# Side-chain swaps in a minibinder for an ECF sigma factor

The target is an ECF sigma factor family protein from Oceanococcus atlanticus, possibly just one domain of it. Proteins of this family direct bacterial RNA polymerase to particular promoters. The site is mostly helical, mixing nonpolar side chains with histidines and charged residues.

Target sequence: MAQSGSSVELQDMTRQLYAELKGLAATLRRQHQVGDTLNTTALVGEAYLKLRHSGGWESRQHFLRVAAHAIRQVLVDEARYWLTAKRQGASSAVSLDDQHDVGEAASDEFLVNLDQALTQLEAFNPRLAALVECRYFAGYSDDDITALLDITERTLRRDWVKAKAWLHHVLGEEIH

Starting binder sequence: QEELSLEEQAEIVKRMLKRLKRYYKRQKKEKKPTKEEEQSTKAIKVIIEAYERKLKKLKKKLKA

The 64-residue binder has two helices. Helix 1 runs from target Val34 and Leu38 toward Val74, Leu75 and the acidic Asp77 and Glu78. Helix 2 passes target Trp57, Phe63 and Ala67 on its way to Leu43.

All structures and effects on binding here are computed, not measured. Each trial makes one or two swaps in the current lead, the best design so far.

## Trial 1: Q39E and A43H

Making Q39E and A43H in helix 2 gives a design that scores far below the start. Binder Gln39 originally hydrogen-bonds to the backbone of target Gly56, while binder Ala43 nestles against target Trp57 and Phe63. Histidine may be too bulky there, but the variant has no reliable modelled placement, and neither swap is isolated.

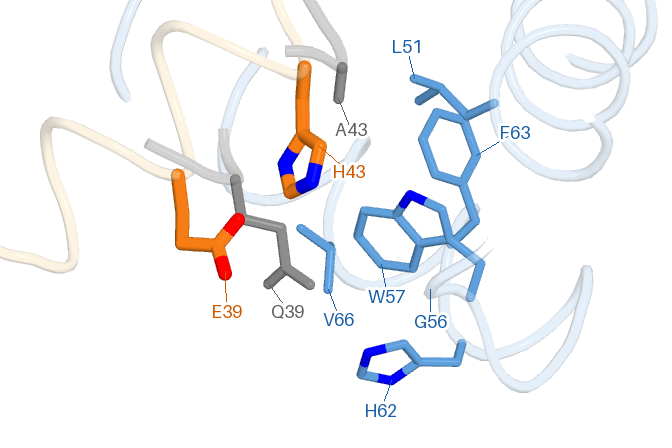
Q39E and A43H near target Gly56, Trp57 and Phe63, with old side chains gray, new ones orange and target residues blue. Only one of the repeated predictions is pictured each time, with dashes for its possible hydrogen bonds; only those that persist from model to model count as bonds in the text.

## Trial 2: R19Y and Y51I

The pair R19Y and Y51I is predicted to be very damaging. In helix 1, Arg19 forms a salt bridge with target Glu78; in helix 2, Tyr51 rests on target Leu43. Losing the charge or the ring could matter, though the new contacts are too uncertain to tell.

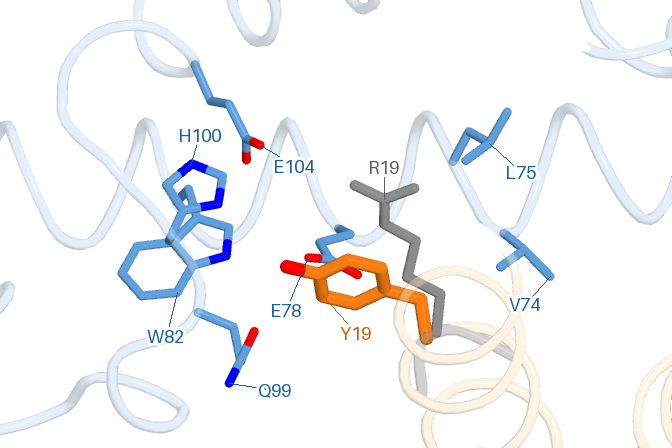
R19Y laid onto the earlier pose, beside target Val74, Leu75 and Glu78.

## Trial 3: Q9N

With Q9N, the modelled interaction gets weaker. Gln9, early in helix 1, lies against target Thr37 and Leu38. Asparagine keeps the amide but is one carbon shorter, so it may not reach them, although its position is uncertain.

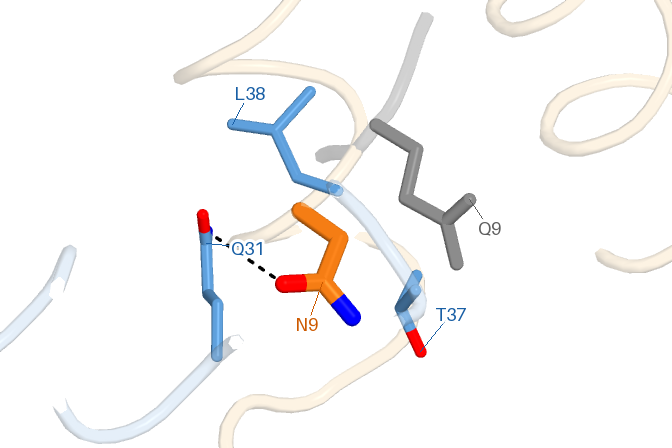
Q9N beside target Gln31, Thr37 and Leu38.

## Trial 4: Q39I and A50I

Together, Q39I and A50I are expected to hurt badly. Isoleucine's side chain cannot reproduce binder Gln39's hydrogen bond. Farther along helix 2, Ala50 only grazes target Leu43 and Glu46, yet that need not mean there is room for a branched residue. Without a dependable pose, both explanations remain guesses.

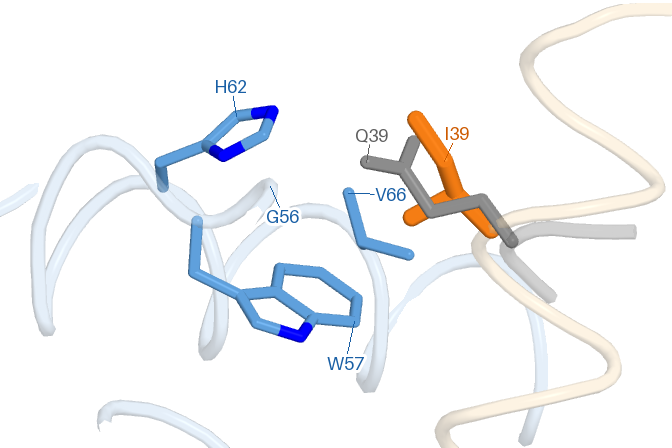
Q39I near target Gly56, Trp57, His62 and Val66.

## Trial 5: L20I and K42I

A binder carrying L20I and K42I scores below the current lead. Leu20 in helix 1 sits against target Val74, and Lys42 in helix 2 brushes target Leu51 and Trp57. Moving leucine's branch or removing lysine's charge might be responsible; the variant's placement is too doubtful to say.

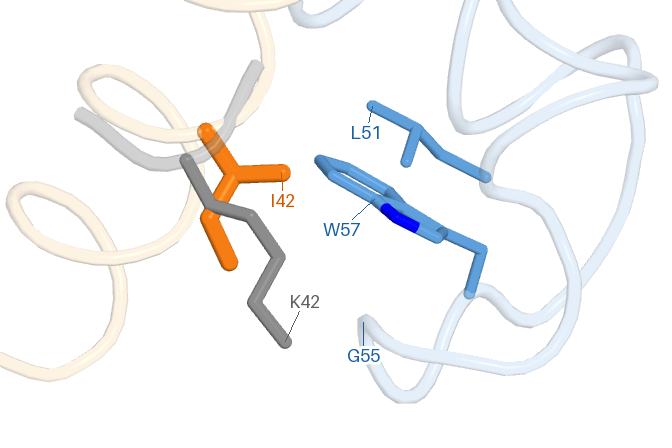
K42I beside target Leu51, Gly55 and Trp57.

## Trial 6: A50I and K54F

Combining A50I with K54F makes the modelled interaction much weaker. Binder Lys54, a turn beyond Ala50, lies along target Leu38 and Leu43. No trustworthy pose emerges, but added bulk may crowd a surface that suits a small alanine and a flexible lysine.

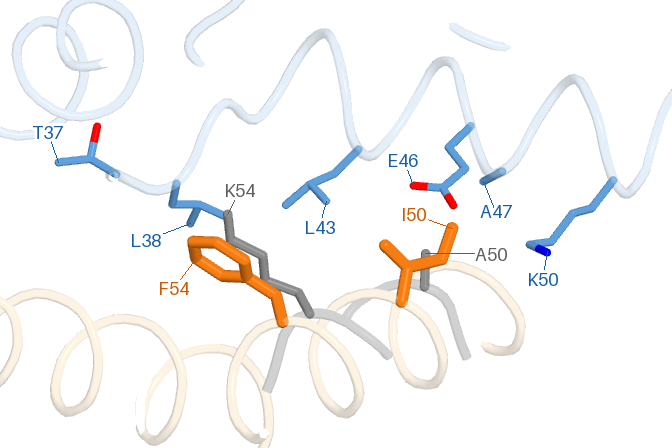
A50I and K54F near target Leu38, Leu43 and Glu46.

## Trial 7: Q1D and I12V

The swaps Q1D and I12V are predicted to be tolerated, with little net change. At the binder's tip, Asp1 gains a backbone hydrogen bond to target Gln33. Binder Ile12 contacts target Val34 and Leu38, whereas the shorter valine merely skims Val34, and binder Leu4 loses target Thr37. Gains and losses may cancel, and the starting design remains the current lead.

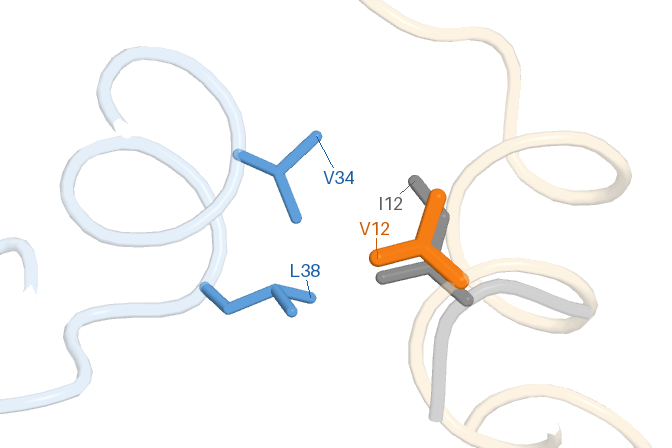
I12V beside target Val34 and Leu38.

## Trial 8: V13E

V13E scores far below the current lead. Val13 in helix 1 meets target Leu38 in a nonpolar contact. The variant cannot be placed reliably, but burying a charge against leucine is a likely cost.

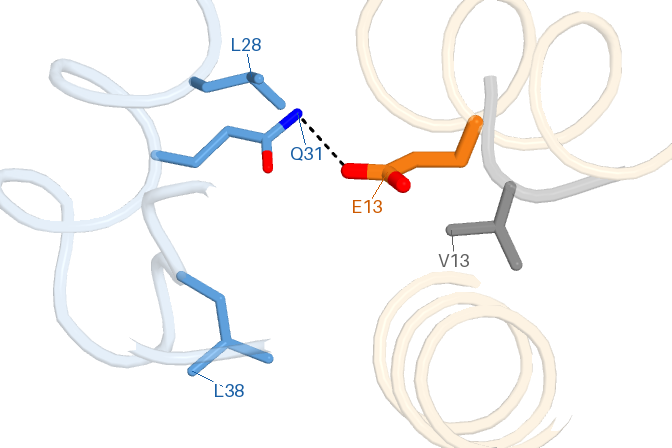
V13E near target Leu28, Gln31 and Leu38.

## Trial 9: Q39L and Y51L

Introducing Q39L and Y51L is predicted to do heavy damage. The binder gives up the amide that bonds to target Gly56 and the ring that covers target Leu43. Leucine may be a poor substitute for either, though the resulting contacts are unresolved.

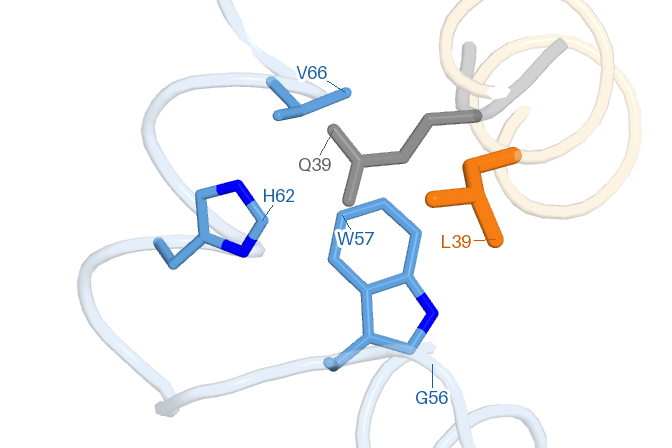
Q39L among target Gly56, Trp57, His62 and Val66.

## Trial 10: Q39E and I47L

With Q39E and I47L, the modelled interaction gets stronger, and both swaps enter the current lead. Binder Glu39 trades the bond to target Gly56 for one to His62, keeps Trp57 and adds Val66. Binder Leu47 retains target Ala67 and also reaches Ile71, perhaps because it branches farther from the backbone.

The gain comes despite binder Ala43 leaving target Phe63 and binder Glu49 losing its salt bridge to target Lys50. Neither swap earns sole credit, but A43H now looks the likelier problem in trial 1.

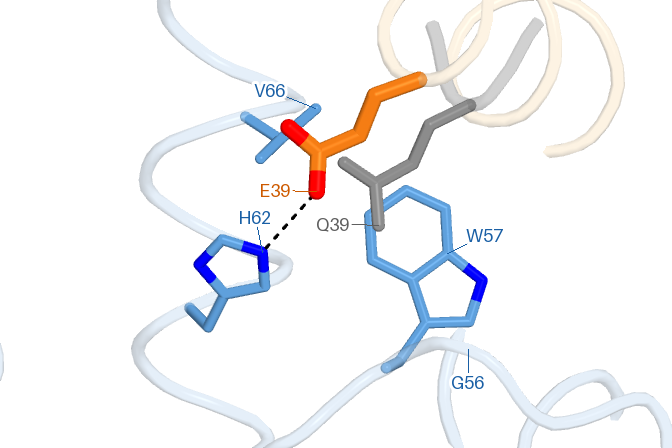
Q39E with target Gly56, Trp57, His62 and Val66.

## Trial 11: L20R

L20R is expected to hurt severely. It replaces the binder's nonpolar partner for target Val74 with a long, charged side chain. Arginine probably fits that sheltered spot poorly, though there is no credible pose to confirm it.

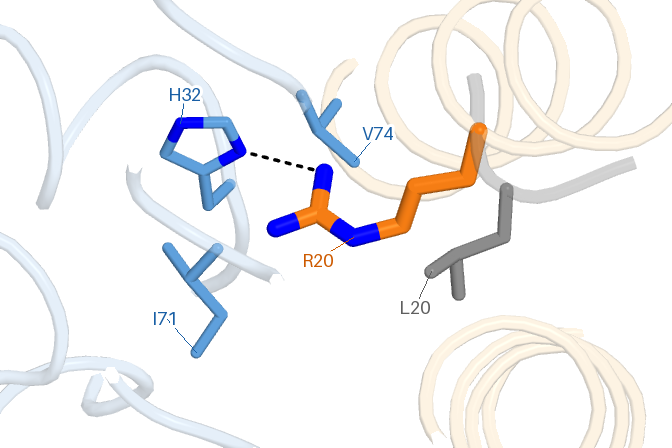
L20R near target His32, Ile71 and Val74.

## Trial 12: R53H

R53H scores above the current lead and is carried forward. Arg53 in helix 2 presses against target Lys50, while histidine makes no lasting target contact. Elsewhere, binder Val46 picks up target Trp57 and binder Leu47 picks up target Val44. Removing a positive charge beside the lysine may relieve repulsion and let the helix settle.

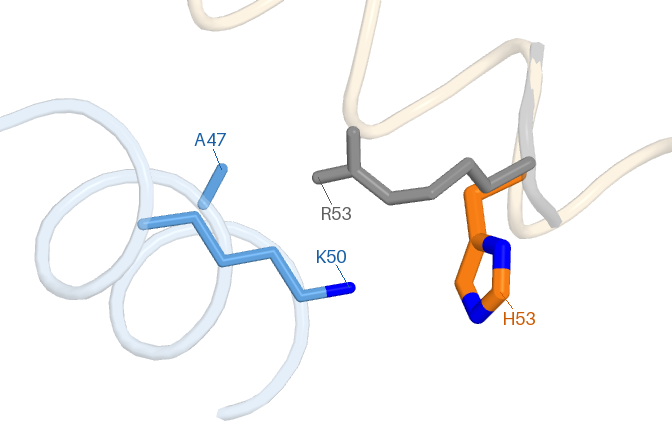
R53H beside target Ala47 and Lys50.

## Trial 13: R19A

R19A leaves the modelled interaction about as strong as before, so the current lead stands. Alanine still touches target Glu78 but loses the salt bridge and the contact with Leu75. Binder Arg22 gains target Tyr81, while the contacts added in trial 12 disappear. The Arg19 salt bridge seems dispensable, perhaps because water competes for such charges.

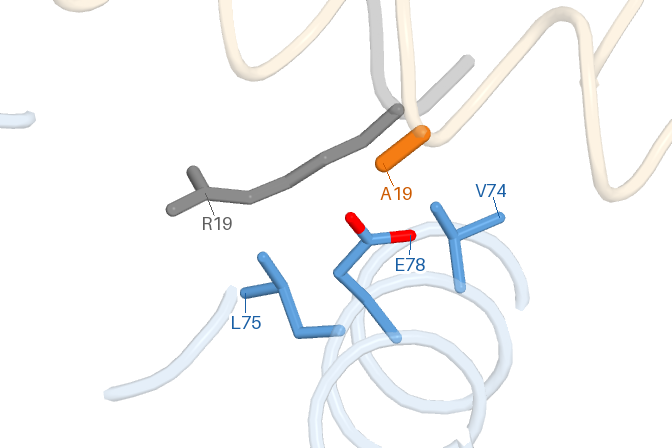
R19A beside target Val74, Leu75 and Glu78.

## Trial 14: R22I and Y51E

Pairing R22I with Y51E is predicted to be highly damaging. Binder Arg22 has only glancing contact with target Glu78 and Trp82, and isoleucine has none that persists. Binder Glu51 hardly reaches target Leu43, and the whole binder shifts. Replacing a ring with a charge beside leucine is a plausible cause, although R22I may contribute.

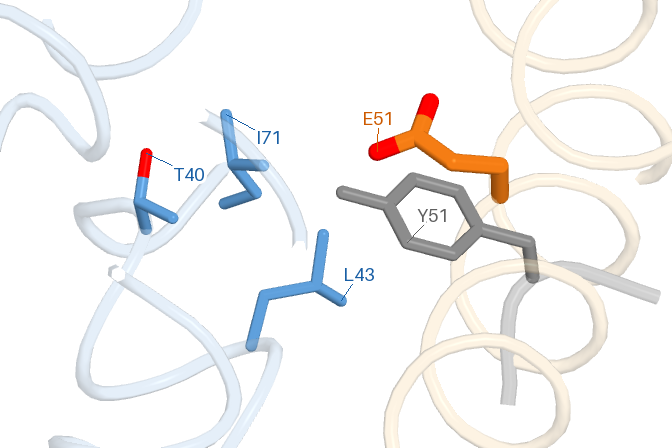
Y51E near target Thr40, Leu43 and Ile71.

## Trial 15: R22K

R22K scores level with the current lead and is not kept. The binder exchanges a faint touch on target Glu78 and Trp82 for an equally faint one on Tyr81. Either positive side chain appears acceptable at this edge.

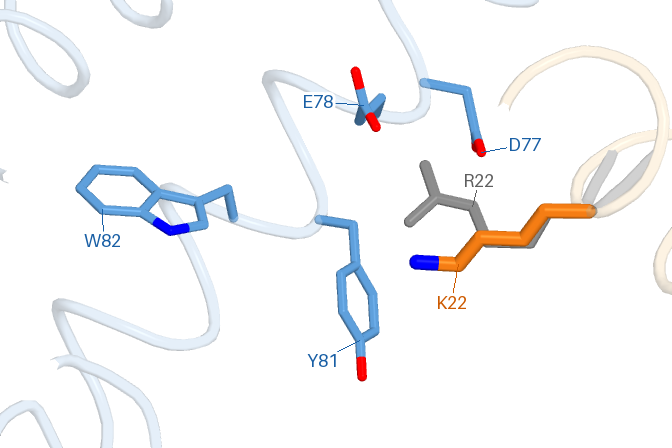
R22K near target Glu78, Tyr81 and Trp82.

## Trial 16: R15Y and R19Y

After R15Y and R19Y, the modelled interaction is weaker. Binder Arg15 has no regular partner, but Tyr15 reaches target Gly23 and Thr27. Binder Tyr19 loses the salt bridge while hydrogen-bonding to the backbone of target Gly23 and Leu24 and staying against Leu75 and Glu78. The broader contact does not explain the decline.

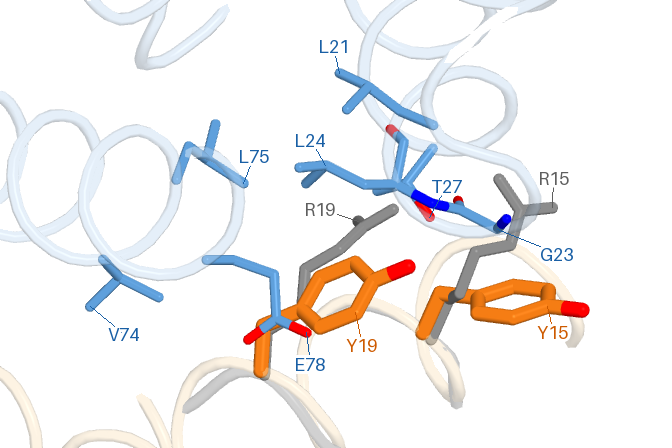
R15Y and R19Y near target Gly23, Leu24, Thr27 and Glu78, with the old binder laid onto the new pose.

## Trial 17: R19A and I44V

The combination of R19A and I44V is predicted to be advantageous, and both join the current lead. Binder Ala19 again touches target Glu78. In helix 2, Val44 sits more loosely against target Ala70 and Val74 than isoleucine does, while binder Glu36 gains contact with target His69 and binder Ser40 with target Ala70.

Since R19A alone changes little in the same background, the gain points to I44V, by itself or in concert with Ala19. A smaller side chain may let the preceding helical turns approach the target.

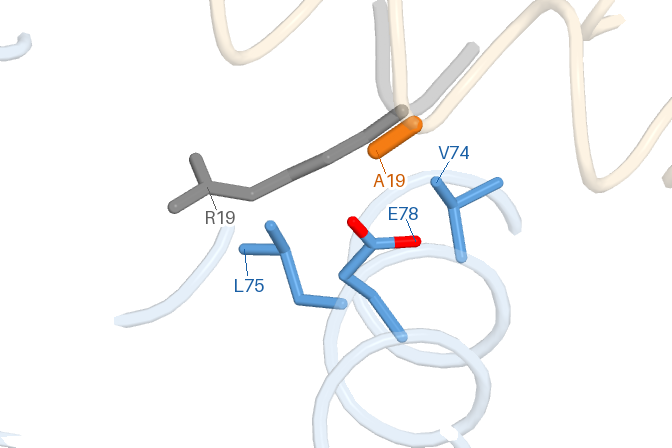
R19A with target Val74, Leu75 and Glu78.

## Trial 18: L4E and V46T

L4E with V46T is expected to hurt. In the binder's opening loop, Glu4 keeps target Thr37 but loses Val34. Binder Thr46 keeps target Ala47, Leu51 and Phe63 but loses Trp57, and binder Lys54 drops its hydrogen bond to the backbone of target Leu38. Both swaps put polar groups on nonpolar surfaces, so either could be responsible.

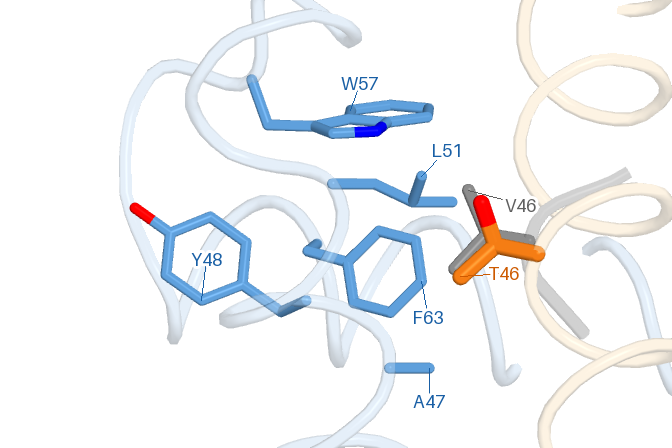
V46T among target Ala47, Leu51, Trp57 and Phe63.

## Trial 19: Y23E and K42S

Y23E plus K42S scores far below the current lead. Binder Tyr23 hydrogen-bonds to target Gln73 and lies across Val74 and Asp77; glutamate holds only Val74 and brings a like charge near Asp77. Binder Ser42 retains little of lysine's contact with target Trp57. The binder moves, parting its Arg26 from target Asp77 and its Glu36 from target His69. Repulsion is a reasonable suspect, though the swaps are not separated.

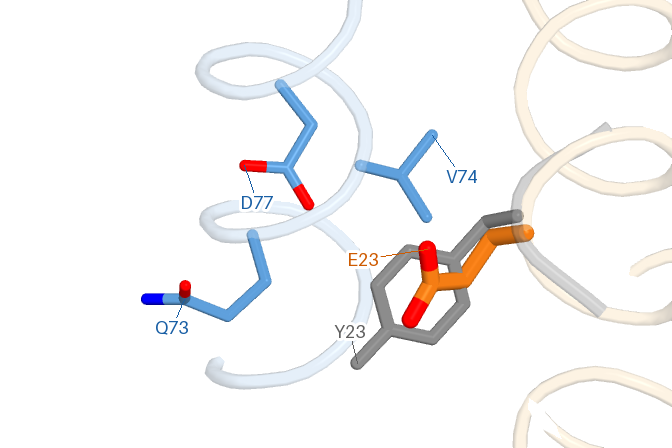
Y23E beside target Gln73, Val74 and Asp77.

## The final design

The best design comes from trial 17. It carries R19A, Q39E, I44V, I47L and R53H, scores far above the start, and has a confidently predicted interface.

Final binder sequence: QEELSLEEQAEIVKRMLKALKRYYKRQKKEKKPTKEEEESTKAVKVLIEAYEHKLKKLKKKLKA

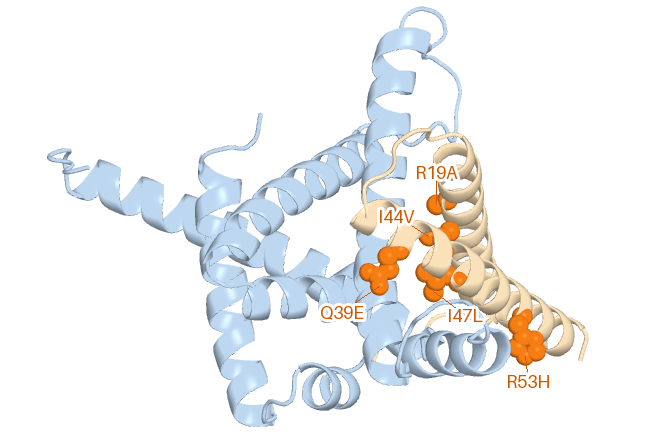
The whole final complex, with the target pale blue, the binder pale orange and side chains that differ from the start as orange spheres.

## What this target wants from a binder

The predictions favor nonpolar side chains sized to fit. On helix 1, Val13 meets target Leu38 and Leu20 meets target Val74. On helix 2, Val46 sits among target Ala47, Leu51, Trp57 and Phe63, while Leu47 spans target Val44, Ala67 and Ile71. Small residues appear preferable at binder positions 43, 44 and 50, as does tyrosine at 51 against target Leu43, though that evidence comes from paired swaps.

Around this core, the favored binder keeps Gln9 against target Thr37 and Leu38, Tyr23 bonded to target Gln73, Arg26 paired with target Asp77, and Glu36 bonded to target His69. Binder position 39 seems to suit a polar residue such as glutamate, and 54 a flexible lysine. Alanine suffices at 19, and either arginine or lysine serves at 22.

The predictions argue against charges at binder positions 13 and 20, and probably against like charges facing target Lys50 or Asp77. They also give little support to adding bulk simply for more contact: at this site, a shorter or differently branched side chain is often the more promising choice.